# A helical minibinder on a putative bacterial zinc protease

The surface that the binder covered was made mostly of loops, with contributions from strands and a helix. It presented a cluster of arginines and lysines, a tryptophan, and a loop rich in backbone hydrogen-bonding groups. It belonged to a bacterial protein annotated as a putative ATP-dependent zinc protease domain-containing protein.

Target sequence: MIGHHYSSTLTGWREWVSLSDIGVPWVKAKIDTGAQTSALHATEISEFERDGAPWVRFVAHPWQLSDEDPVAVELPVHDRRIVRSSSGHAQERPVVLVAVDFVGRRISAEFTLTDRDGMQFRMLIGREALRQGYVVDSAASFLGGKPPKHVRRRNRARGVESPN

Starting binder: DYLAELRAQGKYDTERTFILAFQKADRLYERFYREHPGSPNAWRMYEMLQEIERALDDLDTPEQIARAEAELLAYFAYFEAAVEEEAAQ

Predicted structure:
Amino acid sequence: MIGHHYSSTLTGWREWVSLSDIGVPWVKAKIDTGAQTSALHATEISEFERDGAPWVRFVAHPWQLSDEDPVAVELPVHDRRIVRSSSGHAQERPVVLVAVDFVGRRISAEFTLTDRDGMQFRMLIGREALRQGYVVDSAASFLGGKPPKHVRRRNRARGVESPN
Amino acid sequence: DYLAELRAQGKYDTERTFILAFQKADRLYERFYREHPGSPNAWRMYEMLQEIERALDDLDTPEQIARAEAELLAYFAYFEAAVEEEAAQ
């Protein structure tokens, strides 16, 4: 919330972030003040039990135009939440906590996991994350910086076989 | 003619102008996608928007700027035609 704190951090409408604790060093995110809970594109979502507690395994896909460099992830289920998609359909999704390096700060944010196929961005940052000390300039981009050019090029490659 | 008006007024730099135009284009796409699931036009709009969003990364030369403008204008023209096509069905 913008207020009497001088710790507020300005973000653009899109940012490059790092999810280093799950092995995703770069992902481009859309900042969406219209969403309460952040969302991460995930496939092969499967819930299981570990030591008597609920867990989820999934595959993260860091690149916008390909499924190359998939990352297998297992995390505790933090919550289950009903969310409304861009199509208006309400659905229940598992929620995980993910450490996010977001515009020079490291936060722990709630993420729903869902298949975001057909959407421009793999990752959406919502109000729960923004309330941790962010203010949005809707006409600015990448105020937290950009990755090296080879990362940006990889993000735009359309499923082309790459030597890596 | 939103882009031309902003430039004529001198209120925004080129990058800021194109970011705002892209955001409008993307909102129109999301509504179209929601209202016409499975439409081949939605796939084409998705592709055009990915190219436009990419173009916003690099607006350093007059050629890059002209290309981004042309892509945005082509998108809006495509969008209008696609809405008319769906309304005729």

All structures and outcomes here came from a predictive model, not from measurement, and real binding may differ.

The binder's first helix lay against target Trp13, Lys30 and Ala139. Its second helix faced target Leu65, Gln120 and the basic cluster of Arg14, Lys28 and Arg156. Each candidate carried binder mutations made on the running best, initially the starting design, and was compared with it.

## Charged contacts on both helices

The first candidate was R16N+Y33D, in the first helix. Binder Arg16 had formed a salt bridge with target Asp137 and rested on Ala139, while binder Tyr33 had grazed target Asp117 and Met119. The result was a large predicted loss. The asparagine only brushed target Ala139, and the aspartate found no lasting partner. Losing the salt bridge may have contributed, but the two mutations were not separated.

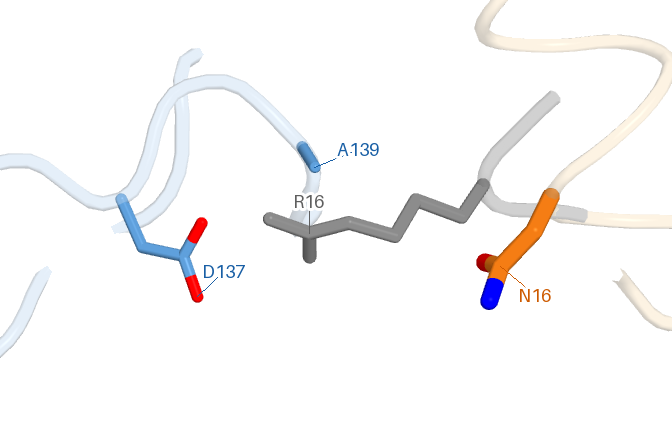
R16N beside target Asp137 and Ala139, with the old side chain gray, the new one orange and target residues blue. Only one of the repeated predictions is pictured each time, with dashes for its possible hydrogen bonds; the text goes by what most predictions agree on, which may be fewer bonds.

E53T changed the second helix, where binder Glu53 had paired with target Arg14, Lys28 and Arg156, hydrogen-bonded to Gln64 and lain against Phe121. Predicted binding was reduced. Threonine kept only a backbone hydrogen bond to target Arg14, probably because a short, neutral side chain could neither span the cluster nor offset its charge.

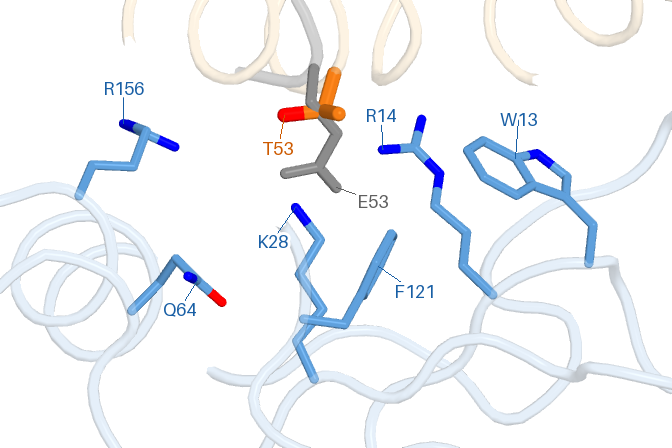
E53T with target Arg14, Lys28, Gln64, Phe121 and Arg156.

Y33W+E53F replaced the same glutamate along with binder Tyr33, which had skimmed target Asp117 and Met119. The pair was computed to be strongly unfavorable. The binder could not be placed with confidence, so no new contacts could be read. An uncharged ring facing the basic cluster was a plausible cause, although the tryptophan may have shared the blame.

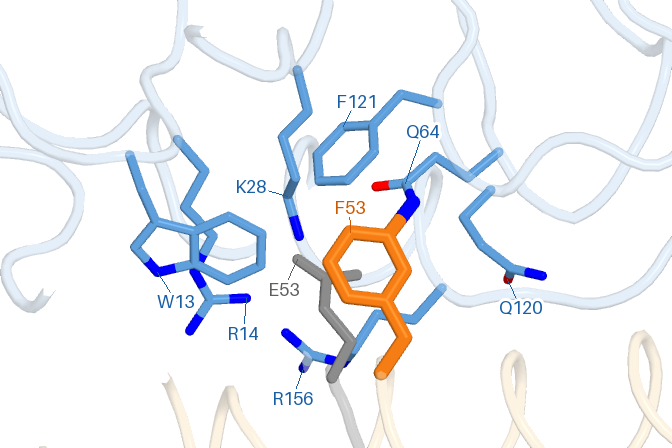
E53F with target Trp13, Arg14, Lys28 and Arg156.

L56F enlarged binder Leu56, a second-helix residue in marginal contact with target Arg14. A predicted loss followed. The ring made no better contact, while binder Gln50 lost its hydrogen bonds to target Gln120 and binder Glu53 its backbone bond to target Arg14. The extra bulk may have unsettled the helix, despite new polar contacts elsewhere.

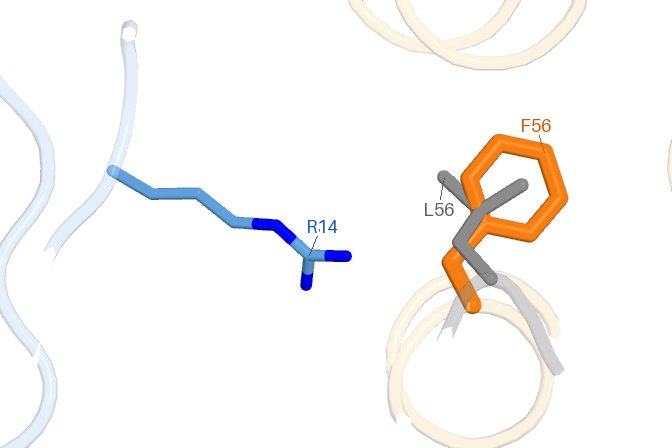
L56F next to target Arg14.

Q50H+D57E altered the same helix. Binder Gln50 had touched target Leu65 and hydrogen-bonded to Gln120 and Arg156; binder Asp57 had formed salt bridges with target Arg14 and Arg156. This candidate was computed to be unfavorable. Histidine retained only the contact with target Leu65, and the longer glutamate paired with target Arg152 instead. Either change could have weakened the polar network.

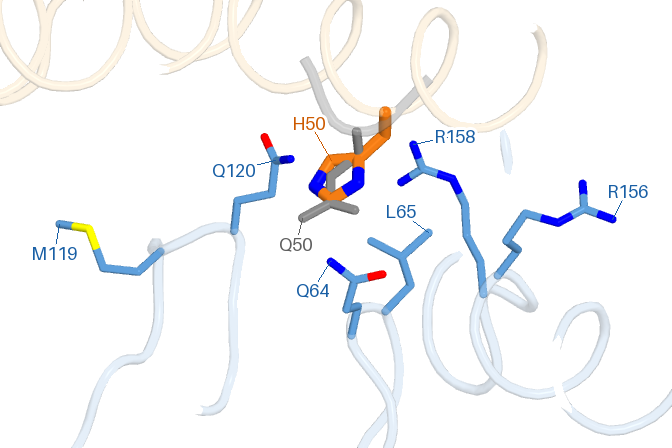
Q50H with target Leu65, Gln120 and Arg156.

## The face of the first helix

D26P replaced binder Asp26, the salt-bridge partner of target Lys30. Predicted binding was greatly reduced, and no reliable arrangement of the complex emerged. Proline lacks both the charge and the backbone NH that a helix uses for hydrogen bonding, so it may have damaged the fold as well as the contact.

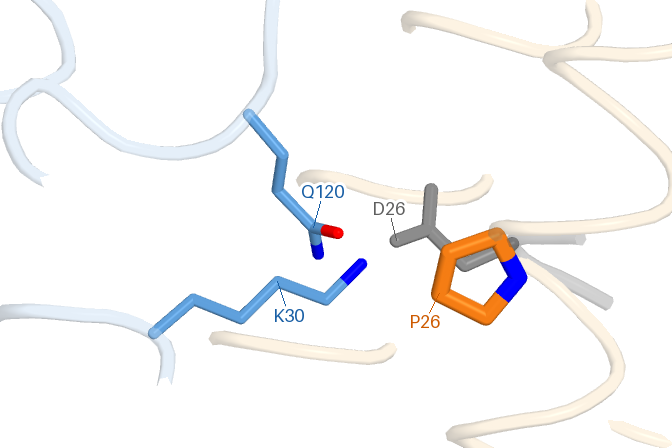
D26P with target Lys30 and Gln120.

In I19Y, tyrosine took the place of binder Ile19, which had nestled against target Trp13 and Ala139. The mutation was computed to be unfavorable. The ring lay against target Arg14 and Ser141 instead, suggesting that it was too large for the nonpolar spot that isoleucine had occupied.

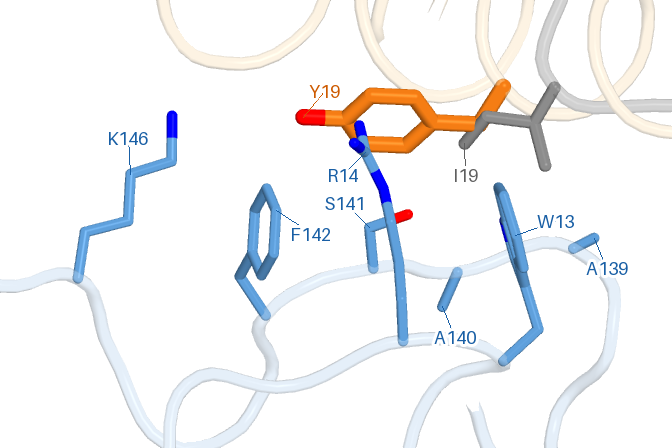
I19Y with target Trp13, Arg14, Ala139 and Ser141.

## The second helix, the basic cluster and the neighboring loops

R54D+D57I changed binder Arg54, which had leaned on target Arg156, and binder Asp57, which had paired with target Arg14 and Arg156. The predicted loss was large. The binder's position was too uncertain for contacts to be assigned. Removing an acid from the basic cluster may have been costly, but neither mutation was tested alone.

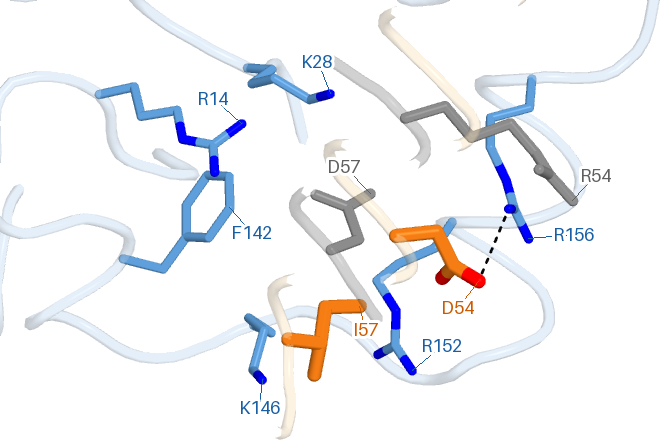
R54D+D57I with target Arg14, Lys146, Arg152 and Arg156.

E53S put serine in place of the glutamate that bridged target Arg14, Lys28 and Arg156. Predicted binding was sharply reduced. Serine managed only a hydrogen bond to target Lys28. As with threonine, a small hydroxyl side chain seemed a poor substitute for glutamate's reach and charge.

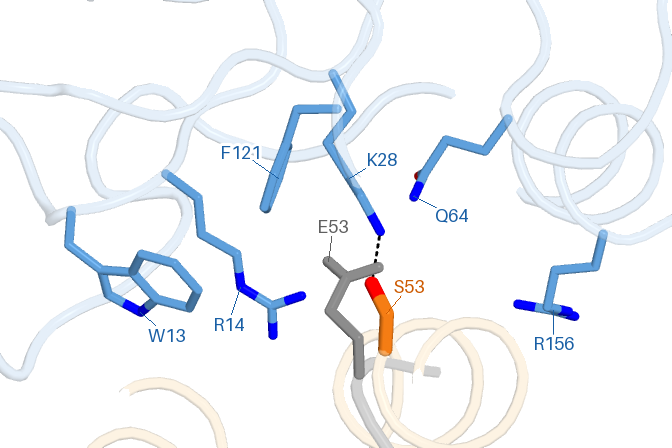
E53S with target Arg14, Lys28, Gln64 and Arg156.

Y46F removed the hydroxyl from binder Tyr46, which had sat against target Gly118 and Gln120. This brought a predicted gain, and the candidate became the running best. Phenylalanine kept those contacts and added target Leu65, whose aliphatic side chain probably suited a fully nonpolar ring. On the first helix, binder Tyr12 engaged target Asp137 and Ala139, while binder Arg16 lost its salt bridge.

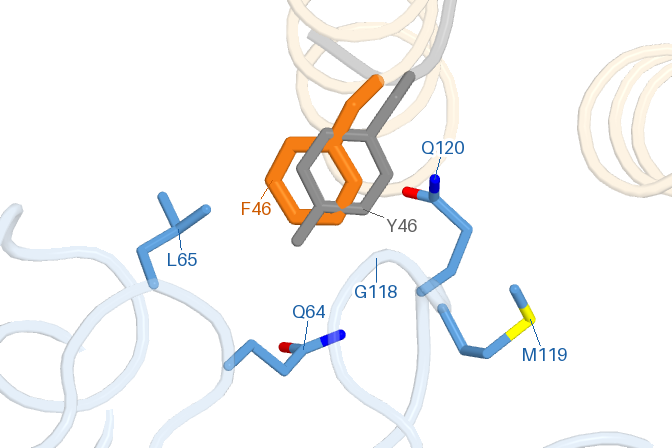
Y46F with target Leu65, Gly118 and Gln120.

Y12R+Q50I was made on that new background. Binder Tyr12 had hydrogen-bonded to target Asp137 and touched Ala139, and binder Gln50 had bonded to target Gln120 and Arg156. Predicted binding was reduced. The binder shifted, arginine found no stable contact, and isoleucine touched only target Leu65. Lost hydrogen bonds at either position could have accounted for the decline.

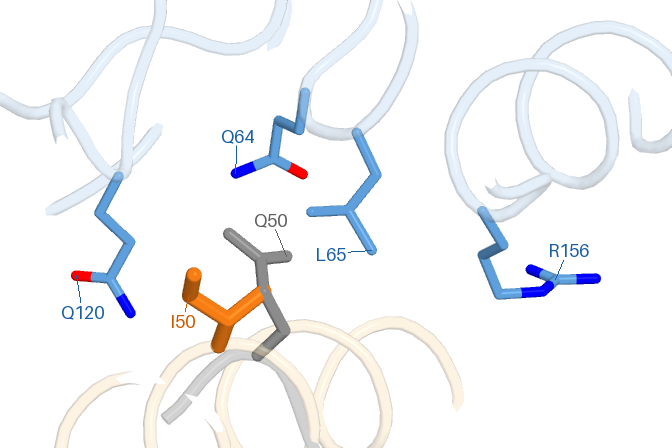
Q50I with target Gln64, Leu65, Gln120 and Arg156.

## The flanks of the interface

E30R reversed the charge of binder Glu30, a first-helix residue that lay against target Met119 in the running best. Predicted binding was essentially unchanged, and the mutation was not kept. The arginine came close to the like charge of target Lys30, and the binder moved. Binder Arg16 regained target Asp137 as binder Tyr12 let go, so gains and losses may have cancelled.

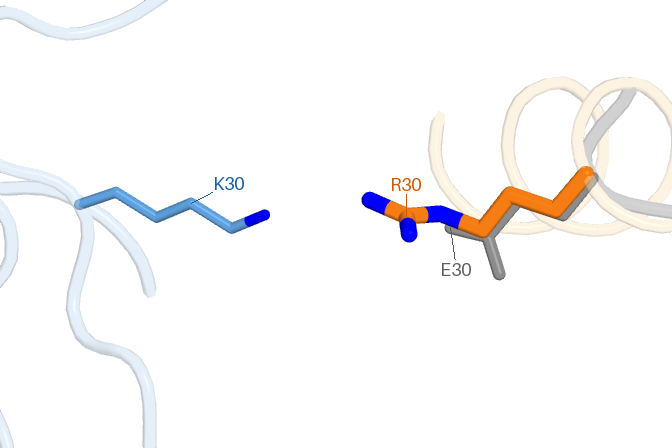
E30R near target Lys30, with the old binder superimposed on the new pose.

R34M+D57E involved both helices. Binder Arg34 had no persistent partner at this stage, and binder Asp57 paired with target Arg14. The candidate was computed to be about neutral and was set aside. Methionine met target Met119, while glutamate formed salt bridges with target Lys146 and Arg156. This basic patch apparently offered a longer acid alternative partners, with no net benefit for the pair.

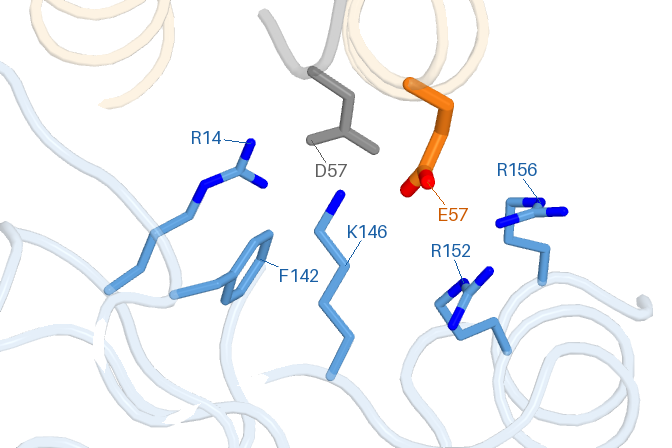
D57E with target Arg14, Lys146 and Arg156.

E15A+L20A trimmed the first helix, where binder Glu15 had just reached target Ala139 and binder Leu20 made no consistent contact. Predicted binding was improved, making this the running best. Neither alanine added a contact, and binder Arg16 lost a hydrogen bond to target Ser138, so the contacts did not explain the gain. Alanine's preference for helices may have helped, though neither mutation could be credited alone.

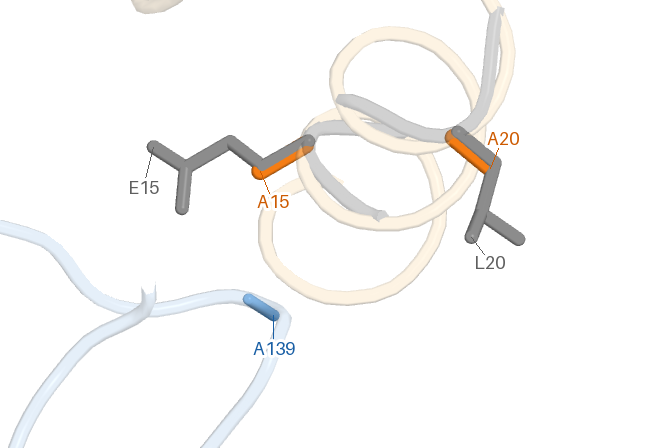
E15A+L20A near target Ala139.

## The polar middle of the second helix

Q50T+R54E replaced binder Gln50, still bonded to target Gln120 and Arg156, and binder Arg54, which lay against the like-charged target Arg156. The outcome was a predicted loss. The new glutamate did pair with target Arg156, but binder Glu53 lost its own bridge to that residue, and threonine touched only target Leu65. Histidine and isoleucine had likewise forfeited glutamine's hydrogen bonds, suggesting that these mattered, although each came with a second mutation.

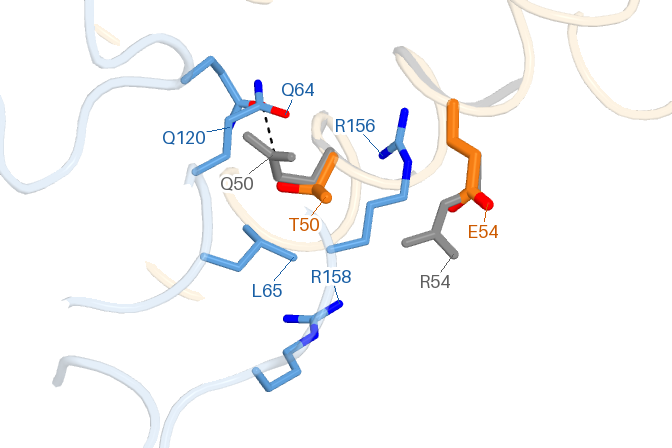
Q50T+R54E with target Leu65, Gln120 and Arg156.

E53S was then made on the current running best, in which binder Glu53 still joined target Arg14, Lys28 and Arg156. It was again computed to be strongly unfavorable. Serine bonded only to target Arg14, the binder shifted, and binder Gln50 lost contacts with target Gln120 and Arg156. The glutamate therefore seemed to help position its neighbors as well.

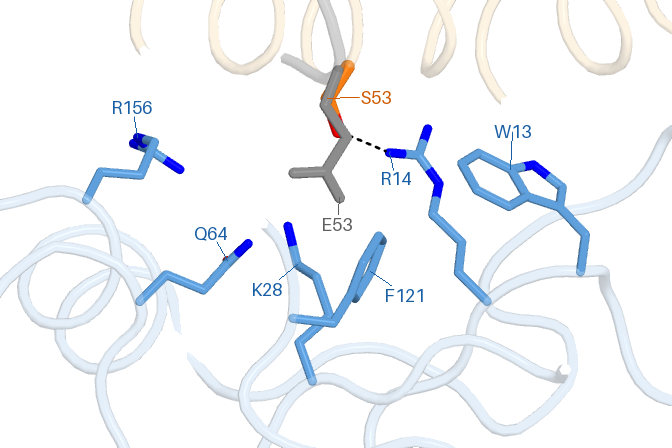
E53S with target Arg14, Lys28, Phe121 and Arg156.

## The interface as a whole

The best design overall carried E15A+L20A+Y46F. Its predicted binding was greatly improved over the start, and its interface was modelled with confidence.

Final binder: DYLAELRAQGKYDTARTFIAAFQKADRLYERFYREHPGSPNAWRMFEMLQEIERALDDLDTPEQIARAEAELLAYFAYFEAAVEEEAAQ

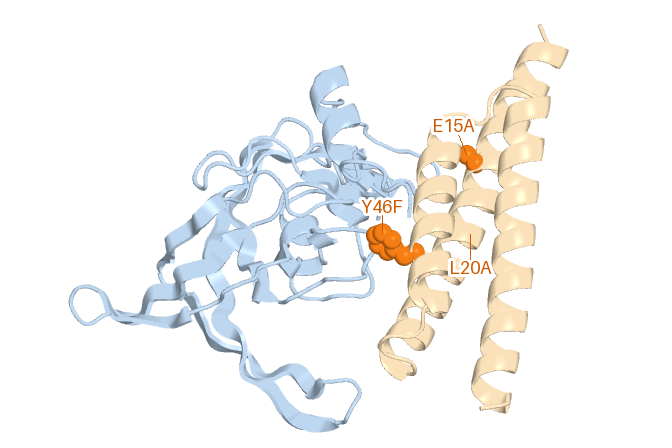
The final complex, with the target pale blue, the binder pale orange and side chains that differ from the start as orange spheres.

Most clearly, the predictions favored glutamate at binder position 53, reaching target Arg14, Lys28 and Arg156. Phenylalanine was preferred at binder position 46, against target Leu65, Gly118 and Gln120, and compact, nonpolar isoleucine at position 19, against target Trp13 and Ala139. Paired mutations gave less direct support to a hydrogen-bonding glutamine at binder position 50, an acid at 57, tyrosine at 12, and alanines at 15 and 20. Binder Asp26 complemented target Lys30, although only proline was tried in its place.

The predictions disfavored short, neutral side chains at binder position 53, aromatic bulk at 19 or 56, and proline at 26. Overall, they favored acids facing the target's basic cluster, flanked by nonpolar side chains sized to fit its loops.